Shaping a nanobody against an Aureimonas carrier domain

The surface covered by the nanobody is a largely helical face of a carrier domain-containing protein from an unclassified Aureimonas. Exposed hydrophobic side chains run along one helix, with polar and acidic groups nearby. The structures and binding effects described here may be plausible, but all are computed and none is measured.

Target sequence: MSHPQCDVVLAQVLHAVADVLNVPKTEIGIDTRAADLEAWDSFGHVRIVLALEQLFAVELSMAEIEAADSIAGLVSVIEAAGRRAEARPDQ

Starting nanobody: QVQLVETGGGLVQAGGSLRLSCAASGNTLADYDLGWFRQAPGKQRELVAAINKDGKIKYADSVKGRFTISRDNTKGSVYLQMNSLKPEDTAVYYCAAISKLPGYRISVYWGRGTQVTVSS

Folding the sequences together gives this model.
């Protein structure tokens, strides 16, 4: 593992997506795009976002929700939102 | 831009019925997948019922047989008929309009929510 925090976020995102979409973890990985999975439809995407926002205690913007069309994309927007939450504990 | 407004919430006794409505001014919502989500205090917002732009319908297991979703693309409205209500159905109910943008991007618009309270 090259970066423990990045590996943890990736593992949590993979688990959440597999759980929400009811697909085996063996069918998804960091390069999986929403277009690759029939189960990743519009409602599936919204359910994934809601699950991740709760799990990571963050709020994603509309632009971030739109941009996150892959596992890698989801990891990226979650990490950015986590940095924002940490940067303003007194705001 | 889509502004959604829910109506029809309120207080009802267990076993009763309510009908929720959601509409957007200036938009028929015909190209949107539409749905109802709910959020009880301290819980995650969860999908209750969905109807995509092709008319395919999906329900949460907890509401199957009791709730009915429908849409009227002429009026730009989506409805949720809720029968045989239980105290467990108490929540704020949110309308959602979801679109697929070019490149398989997903955009979601939320209503402000309407409170449904089911007393025992």
């Amino acid at each position: 593992m090259s970066h423990p925090q990045c590996d943890v976020v990736l593992a949590q995102v993979l688990h959440a997506v597999a759980d929400v979409l009811n697909v085996p973890k063996t069918e998804i990985g960091i390069d999986t795009r929403a277009a690759d999975l029939e189960a990743w439809d519009s409602f599936g995407h919204v359910r994934i976002v809601l699950a991740l926002e709760q799990l990571f205690a963050v709020e994603l913007s509309m632009a971030e929700i739109e941009a996150a069309d892959s596992i890698a994309g989801l990891v990226s927007v979650i990490e950015a939102a986590g940095r924002r939450a940490e940067a303003r504990p007194d705001q | 831009q889509v502004q959604l407004v829910e109506t029809g919430g309120g207080l009802v006794q267990a076993g009763g019925s309510l009908r929720l409505s959601c509409a957007a001014s200036g938009n028929t919502l015909a190209d949107y997948d539409l749905g109802w989500f709910r959020q009880a205090p301290g819980k995650q917002r969860e999908l209750v019922a969905a109807i995509n732009k092709d008319g395919k319908i999906k329900y949460a297991d907890s509401v199957k047989g009791r709730f009915t979703i429908s849409r009227d693309n002429t009026k730009g409205s989506v409805y949720l008929q809720m029968n045989s209500l239980k105290p467990e159905d108490t929540a704020v109910y949110y309308c959602a309009a979801i679109s697929k943008l070019p490149g398989y991007r997903i955009s979601v618009y939320w209503g402000r929510g309407t409170q449904v309270t089911v007393s025992s």

Residues are numbered sequentially along each chain, without an antibody numbering scheme. Every mutation is in the nanobody, and each variant is built from and compared with the reference, the best design so far.

In the starting model, the nanobody's framework residues F37, L47 and W110, together with A50 of CDR2 and I98 of CDR3, cover the target's F43, V46 and L50. D33 of CDR1 hydrogen-bonds to target S42, and the rest of CDR3 stretches from target A35 across H45 to M62 and E66.

The first variant, L34I+G35L+S107K, is predicted to be very harmful. In CDR1, I34 loses a faint contact with target F43, while L35 puts a side chain against target F43 and V46 where glycine had none. In CDR3, K107 trades serine's hydrogen bond to target E66 for a salt bridge. Despite further gains, including a salt bridge from framework R45 to target E53, the nanobody's I98 leaves F43 and its V108 leaves V46. Added bulk may be displacing residues that already fit.

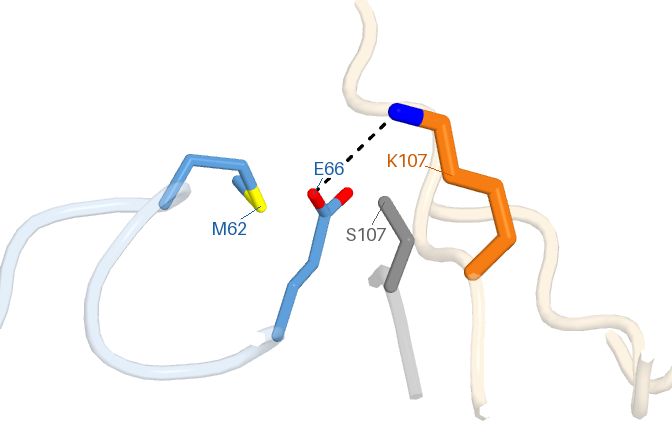
S107K beside target M62 and E66, with the old side chain in gray, the new one in orange and target residues in blue. In every panel, a dashed line is a polar contact in that particular model; only those that persist from model to model count as bonds in the text.

I98L+Y104L+S107L, all in CDR3, is also predicted to do great harm. L98 still meets target S42, F43 and V46, and L104 still meets target A35. L107 stays against target E66 but cannot hydrogen-bond to it, and framework W110 loses target L50. These modest changes do not fully explain so large a setback.

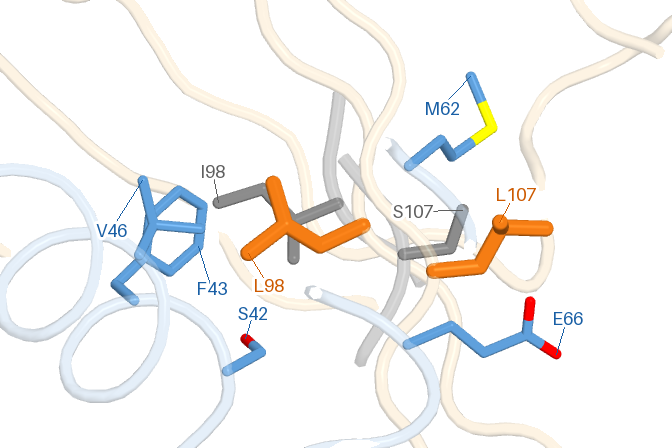
I98L and S107L with target S42, F43, V46, M62 and E66.

N52F+L101T+I106V is predicted to be helpful. In CDR2, an asparagine with no lasting contact becomes a ring lying against target D41 and F43. In CDR3, T101 gives up leucine's contact with target E66, and the shorter V106 keeps target H45 but releases S42. The nanobody's Y104 shifts from target A35 to A34 and hydrogen-bonds to the backbone of W40. Extra cover for F43 is an attractive explanation, though the mutations cannot be separated. This variant becomes the reference.

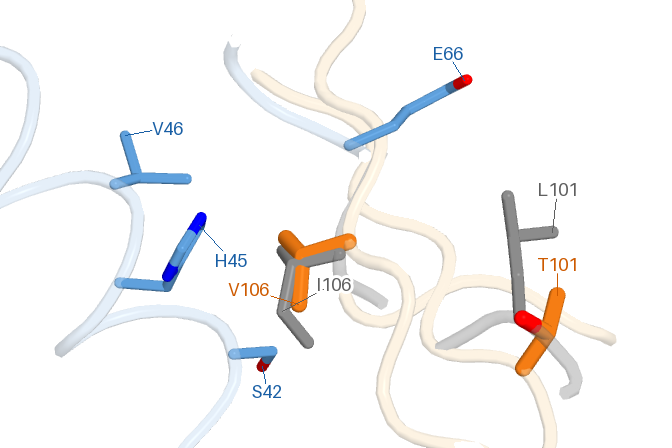
I106V and L101T with target S42, H45, V46 and E66.

For L34M+A50V+Y104L, the predicted effect is severely harmful. In the reference, the nanobody's L34 grazes target F43, its A50 sits against that ring, and its Y104 meets target A34 and W40. The variant cannot be placed reliably, so its contacts are unknown. Valine might crowd F43, and leucine offers neither tyrosine's flat face nor its hydroxyl.

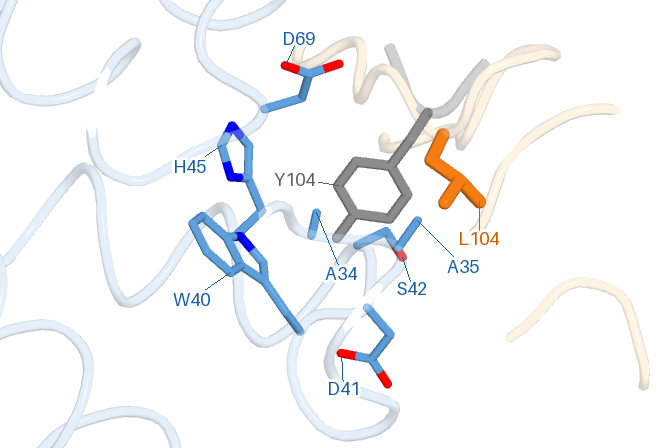
Y104L with target A34, A35, W40, D41, S42, H45 and D69.

I98W alone is predicted to be very harmful. The isoleucine fits against target S42, F43 and V46, and with tryptophan in its place no dependable binding arrangement emerges. This central site probably lacks room for a rigid double ring.

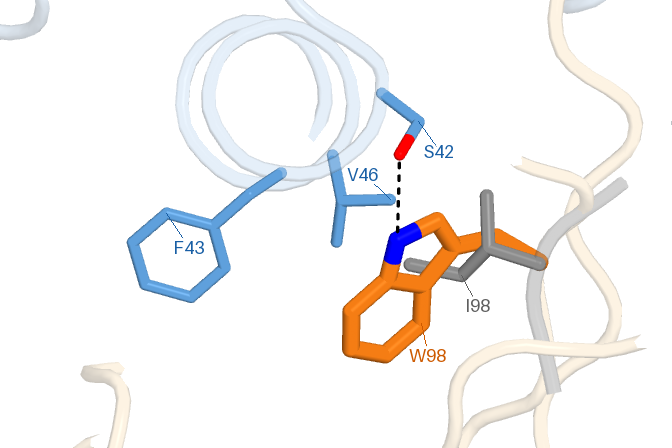
I98W with target S42, F43 and V46.

The variant F52H+I98S+V108F+Y109F is predicted to be highly harmful. H52 only brushes target D41 and F43, and the small, polar S98 retains F43 but lets go of S42 and V46. F108 keeps target V46 and reaches M62, which F109 no longer contacts. Framework L47 also parts from F43, and the nanobody's Y104 loses its hydrogen bond to target W40. Thinner cover around F43 is a likely contributor.

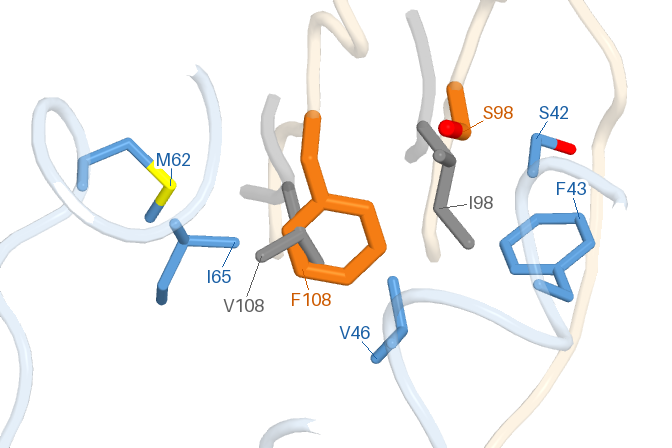
V108F and I98S with target S42, F43, V46, M62 and I65.

I51L, in CDR2, is predicted to be helpful. Isoleucine has no stable target contact here, and leucine comes only marginally near target F43. Farther away, framework Q44 gains a backbone hydrogen bond with target Q54. Direct contact explains little, so the benefit may come from a small adjustment in how the nanobody sits. L51 is carried forward.

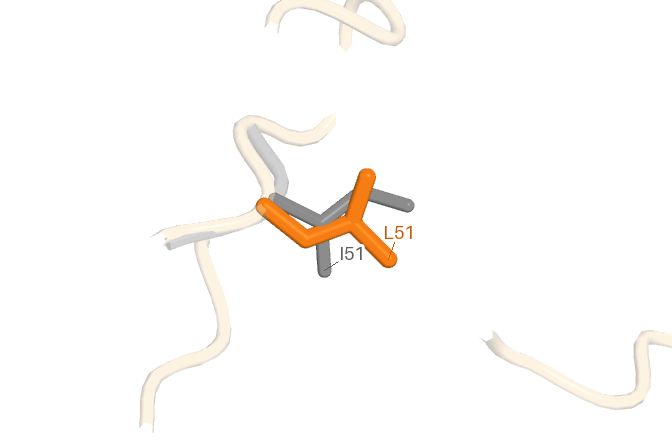
I51L, with no target residue close enough to be drawn.

D31G+F52Y+P102S+Y104F is predicted to help. Positions 31 and 102 stay clear of the target before and after. Y52 preserves the ring's contacts with target D41 and F43 and adds a hydrogen bond to D41, while the nanobody's K58 loses its salt bridge to that residue. Y104 rests only against target A34 in the reference, whereas F104 nestles among A34, W40, D41, H45 and D69. The nanobody's K100 and R105 also come to meet target S42 and E66, respectively. A hydroxyl may be useful beside the carboxylate at 52 and a hindrance to close fit at 104, although neither mutation is tested alone. All four enter the reference.

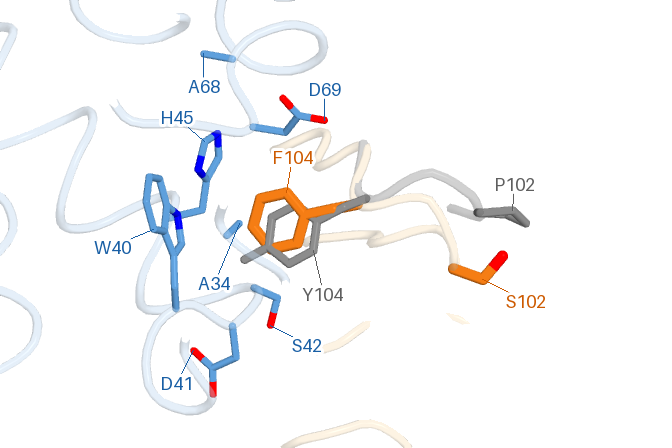
Y104F and P102S with target A34, W40, D41, S42, H45, A68 and D69.

With D33L+G35S+I98F+F104H, the predicted harm is large. The position of this variant on the target is uncertain, leaving only the old contacts as a guide. Leucine cannot supply D33's hydrogen bond to target S42, positions 35 and 98 both grow beside target F43, and histidine brings polarity to the niche that F104 fills. Any of these could contribute.

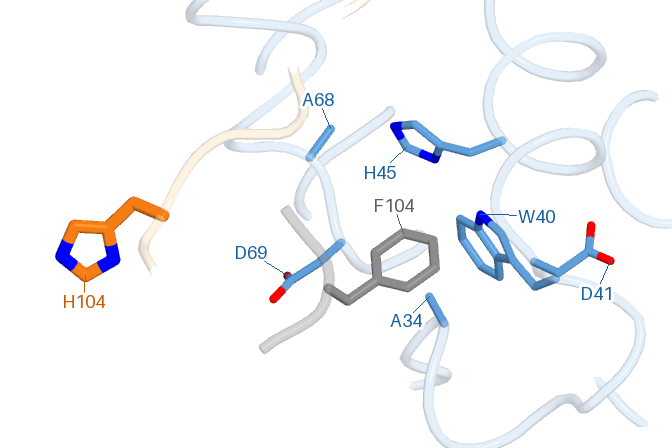
F104H, laid onto the earlier design's pose, with target A34, W40, D41, H45, A68 and D69.

L34E+F104W+S107Y is predicted to be very harmful. E34 remains at the fringe of target F43, but this nanobody position normally points into the core of the fold, where a charge is costly. W104 keeps target A34, H45 and D69 while losing W40 and D41, suggesting a poorer fit. Y107 preserves the hydrogen bond to target E66 and adds contact with M62, without rescuing the variant.

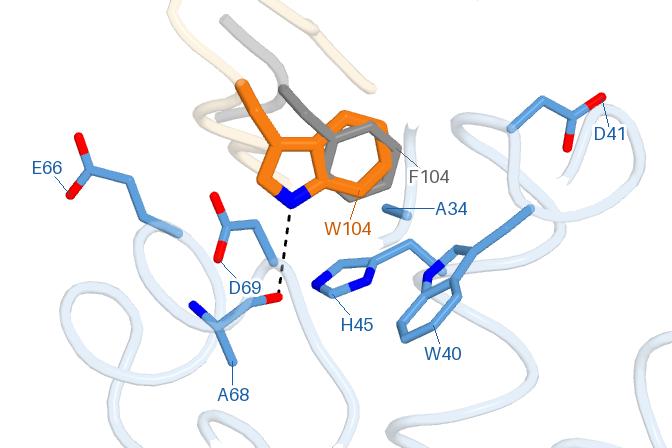
F104W with target A34, W40, D41, H45, E66, A68 and D69.

Y52A+K100S+S107R+V108L is predicted to be harmful, plainly though less severely. A52 loses target D41 and scarcely reaches F43, and S100 drops target S42. R107 exchanges the hydrogen bond to target E66 for a salt bridge, and L108 keeps target V46. In the framework, F37 and L47 lose F43, and Q44 loses target A51. The new charge pair apparently cannot make up for the uncovering of F43.

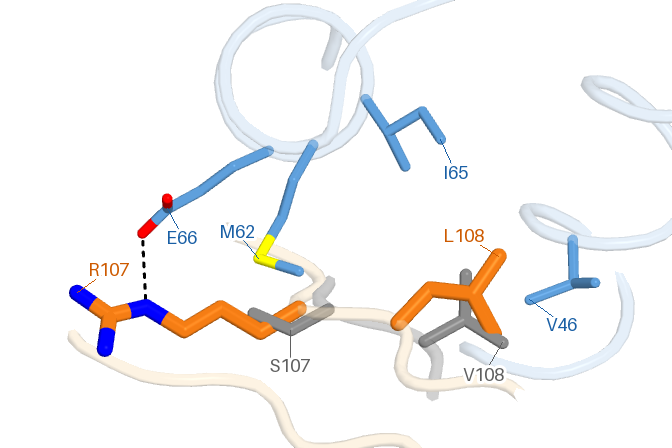
V108L and S107R with target V46, M62, I65 and E66.

K100M is predicted to be harmless, with no clear gain. Methionine lies against target S42 as lysine does, which suggests that the contact needs no positive charge. The reference keeps K100.

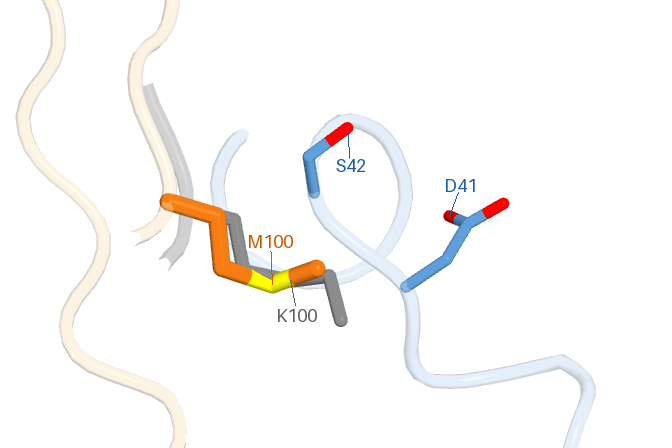
K100M with target D41 and S42.

Predictions mark L34E+G35L+Y52V+Y109I as very harmful. No trustworthy complex is obtained. The variant removes the tyrosines that meet target D41, F43 and M62, while again placing a charge at the normally buried position 34 and bulk at 35, next to F43. Both the fold and the interface could suffer.

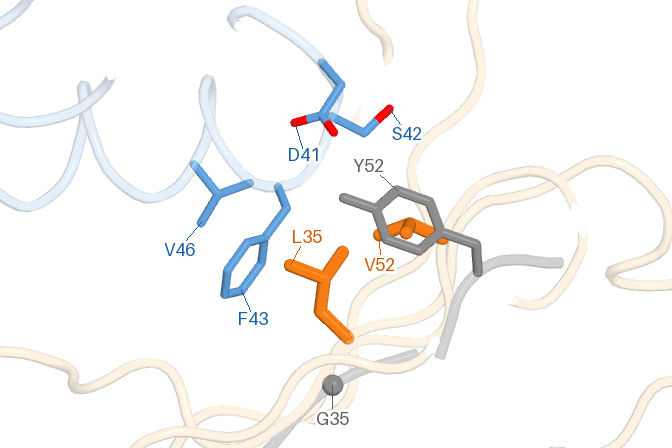
Y52V and G35L with target D41, S42, F43 and V46.

I98A+F104W+R105G+S107Y is predicted to be strongly harmful. A98 holds target F43 but is too short for S42 and V46, and W104 loses target D41. G105 gives up the salt bridge to target E66, while Y107 reaches target M62 but makes no hydrogen bond to E66. The nanobody's K58, A96 and T101 pick up contacts, and its Q44, L47 and K100 shed others. A gap left at position 98 may contribute to this rearrangement.

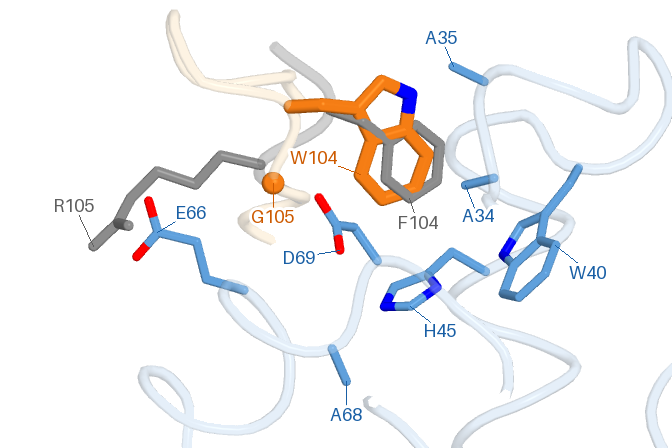
F104W and R105G with target A34, A35, W40, H45, E66, A68 and D69.

On its own, R105H is predicted to be harmless. Arginine lies along target E66 and forms a salt bridge with it, whereas histidine hydrogen-bonds to that residue's backbone. The exchange comes out about even, and the reference is unchanged.

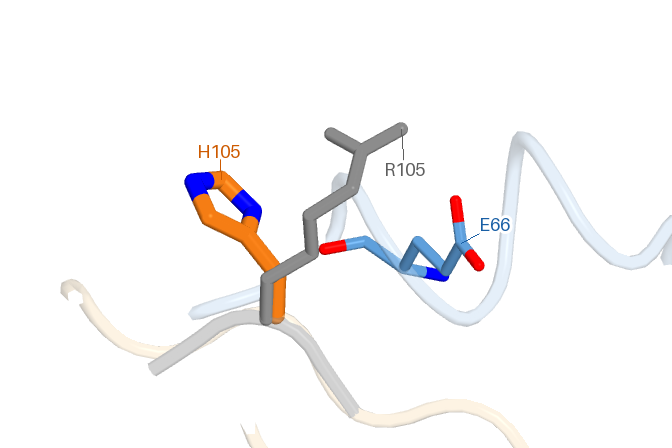
R105H with target E66.

R105S likewise is predicted to make no real difference. Serine, too, replaces the salt bridge with a hydrogen bond to the backbone of target E66. Since such different side chains serve equally, the charge pair probably adds little, as is common where water competes for both partners. R105 stays.

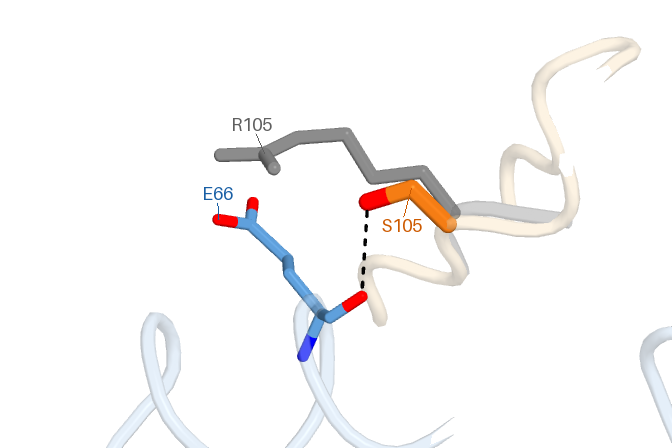
R105S with target E66.

The predicted effect of Y109V is harmless. Valine loses tyrosine's contact with target M62, and the nanobody's S107 takes it up while losing its hydrogen bond to target E66. K100 also leaves target S42. These peripheral contacts appear negotiable, but nothing is gained and Y109 is retained.

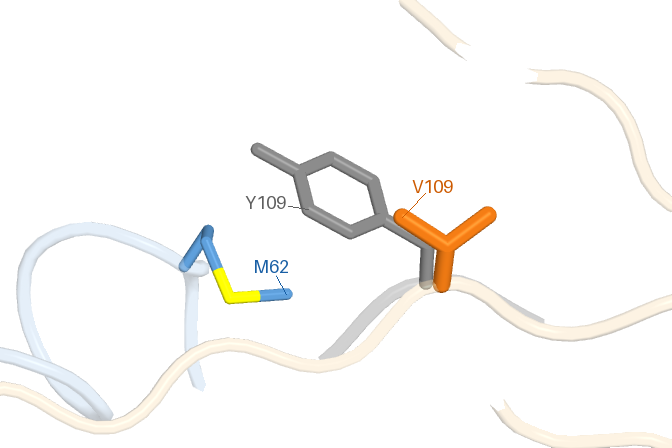
Y109V with target M62.

L51E+I98H+Y109F is predicted to be very harmful. The model finds no convincing placement for it. Glutamate introduces charge at a usually inward-facing CDR2 position that only skims target F43, histidine puts a polar ring where I98 meets target S42, F43 and V46, and F109 removes the hydroxyl from the ring beside target M62. The first two seem the likelier causes, given that position 109 tolerates valine.

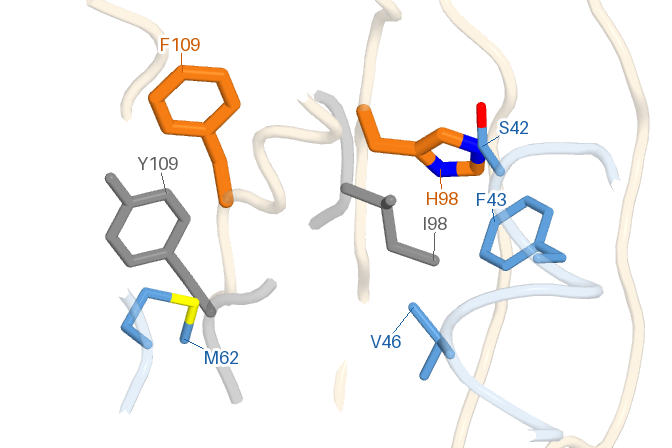
I98H and Y109F with target S42, F43, V46 and M62.

The best design overall is the standing reference, D31G+I51L+N52Y+L101T+P102S+Y104F+I106V relative to the start. It is predicted to bind far better than the starting nanobody, and its interface is modelled with confidence.

Final nanobody: QVQLVETGGGLVQAGGSLRLSCAASGNTLAGYDLGWFRQAPGKQRELVAALYKDGKIKYADSVKGRFTISRDNTKGSVYLQMNSLKPEDTAVYYCAAISKTSGFRVSVYWGRGTQVTVSS

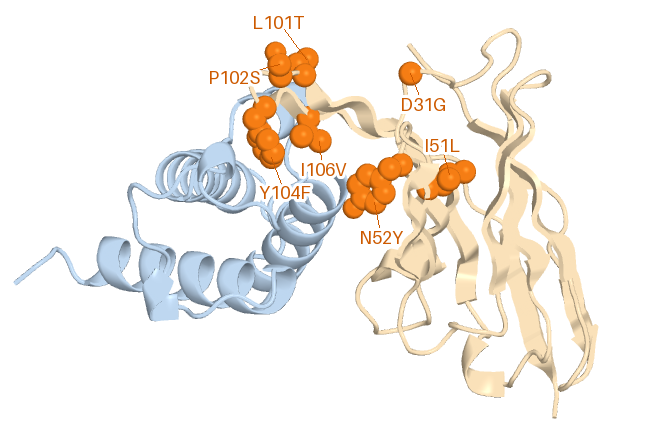
The whole final complex, with the target in pale blue, the nanobody in pale orange and side chains that differ from the start as orange spheres.

The predictions favor a binder that closely covers the target's F43, V46 and L50. In this nanobody, that means hydrophobic F37, L47, V108 and W110, a small A50, and above all isoleucine at 98. Every variant replacing I98 fares much worse, although only tryptophan is tested alone. Around this center, the favored design has leucine at 51, tyrosine at 52 to cover target F43 and hydrogen-bond to D41, aspartate at 33 for target S42, and phenylalanine at 104 among target A34, W40, H45 and D69.

The edge is more forgiving: nanobody positions 100, 105 and 109 accept substitutions, and salt bridges to target E66 show no clear predicted benefit. The changes to avoid, judging from combined mutations, are replacing the nanobody's L34, enlarging G35 or S107, putting charge at 51, and removing the ring at 52. Extra contacts at the rim do not appear to repay a disturbed fit around target F43.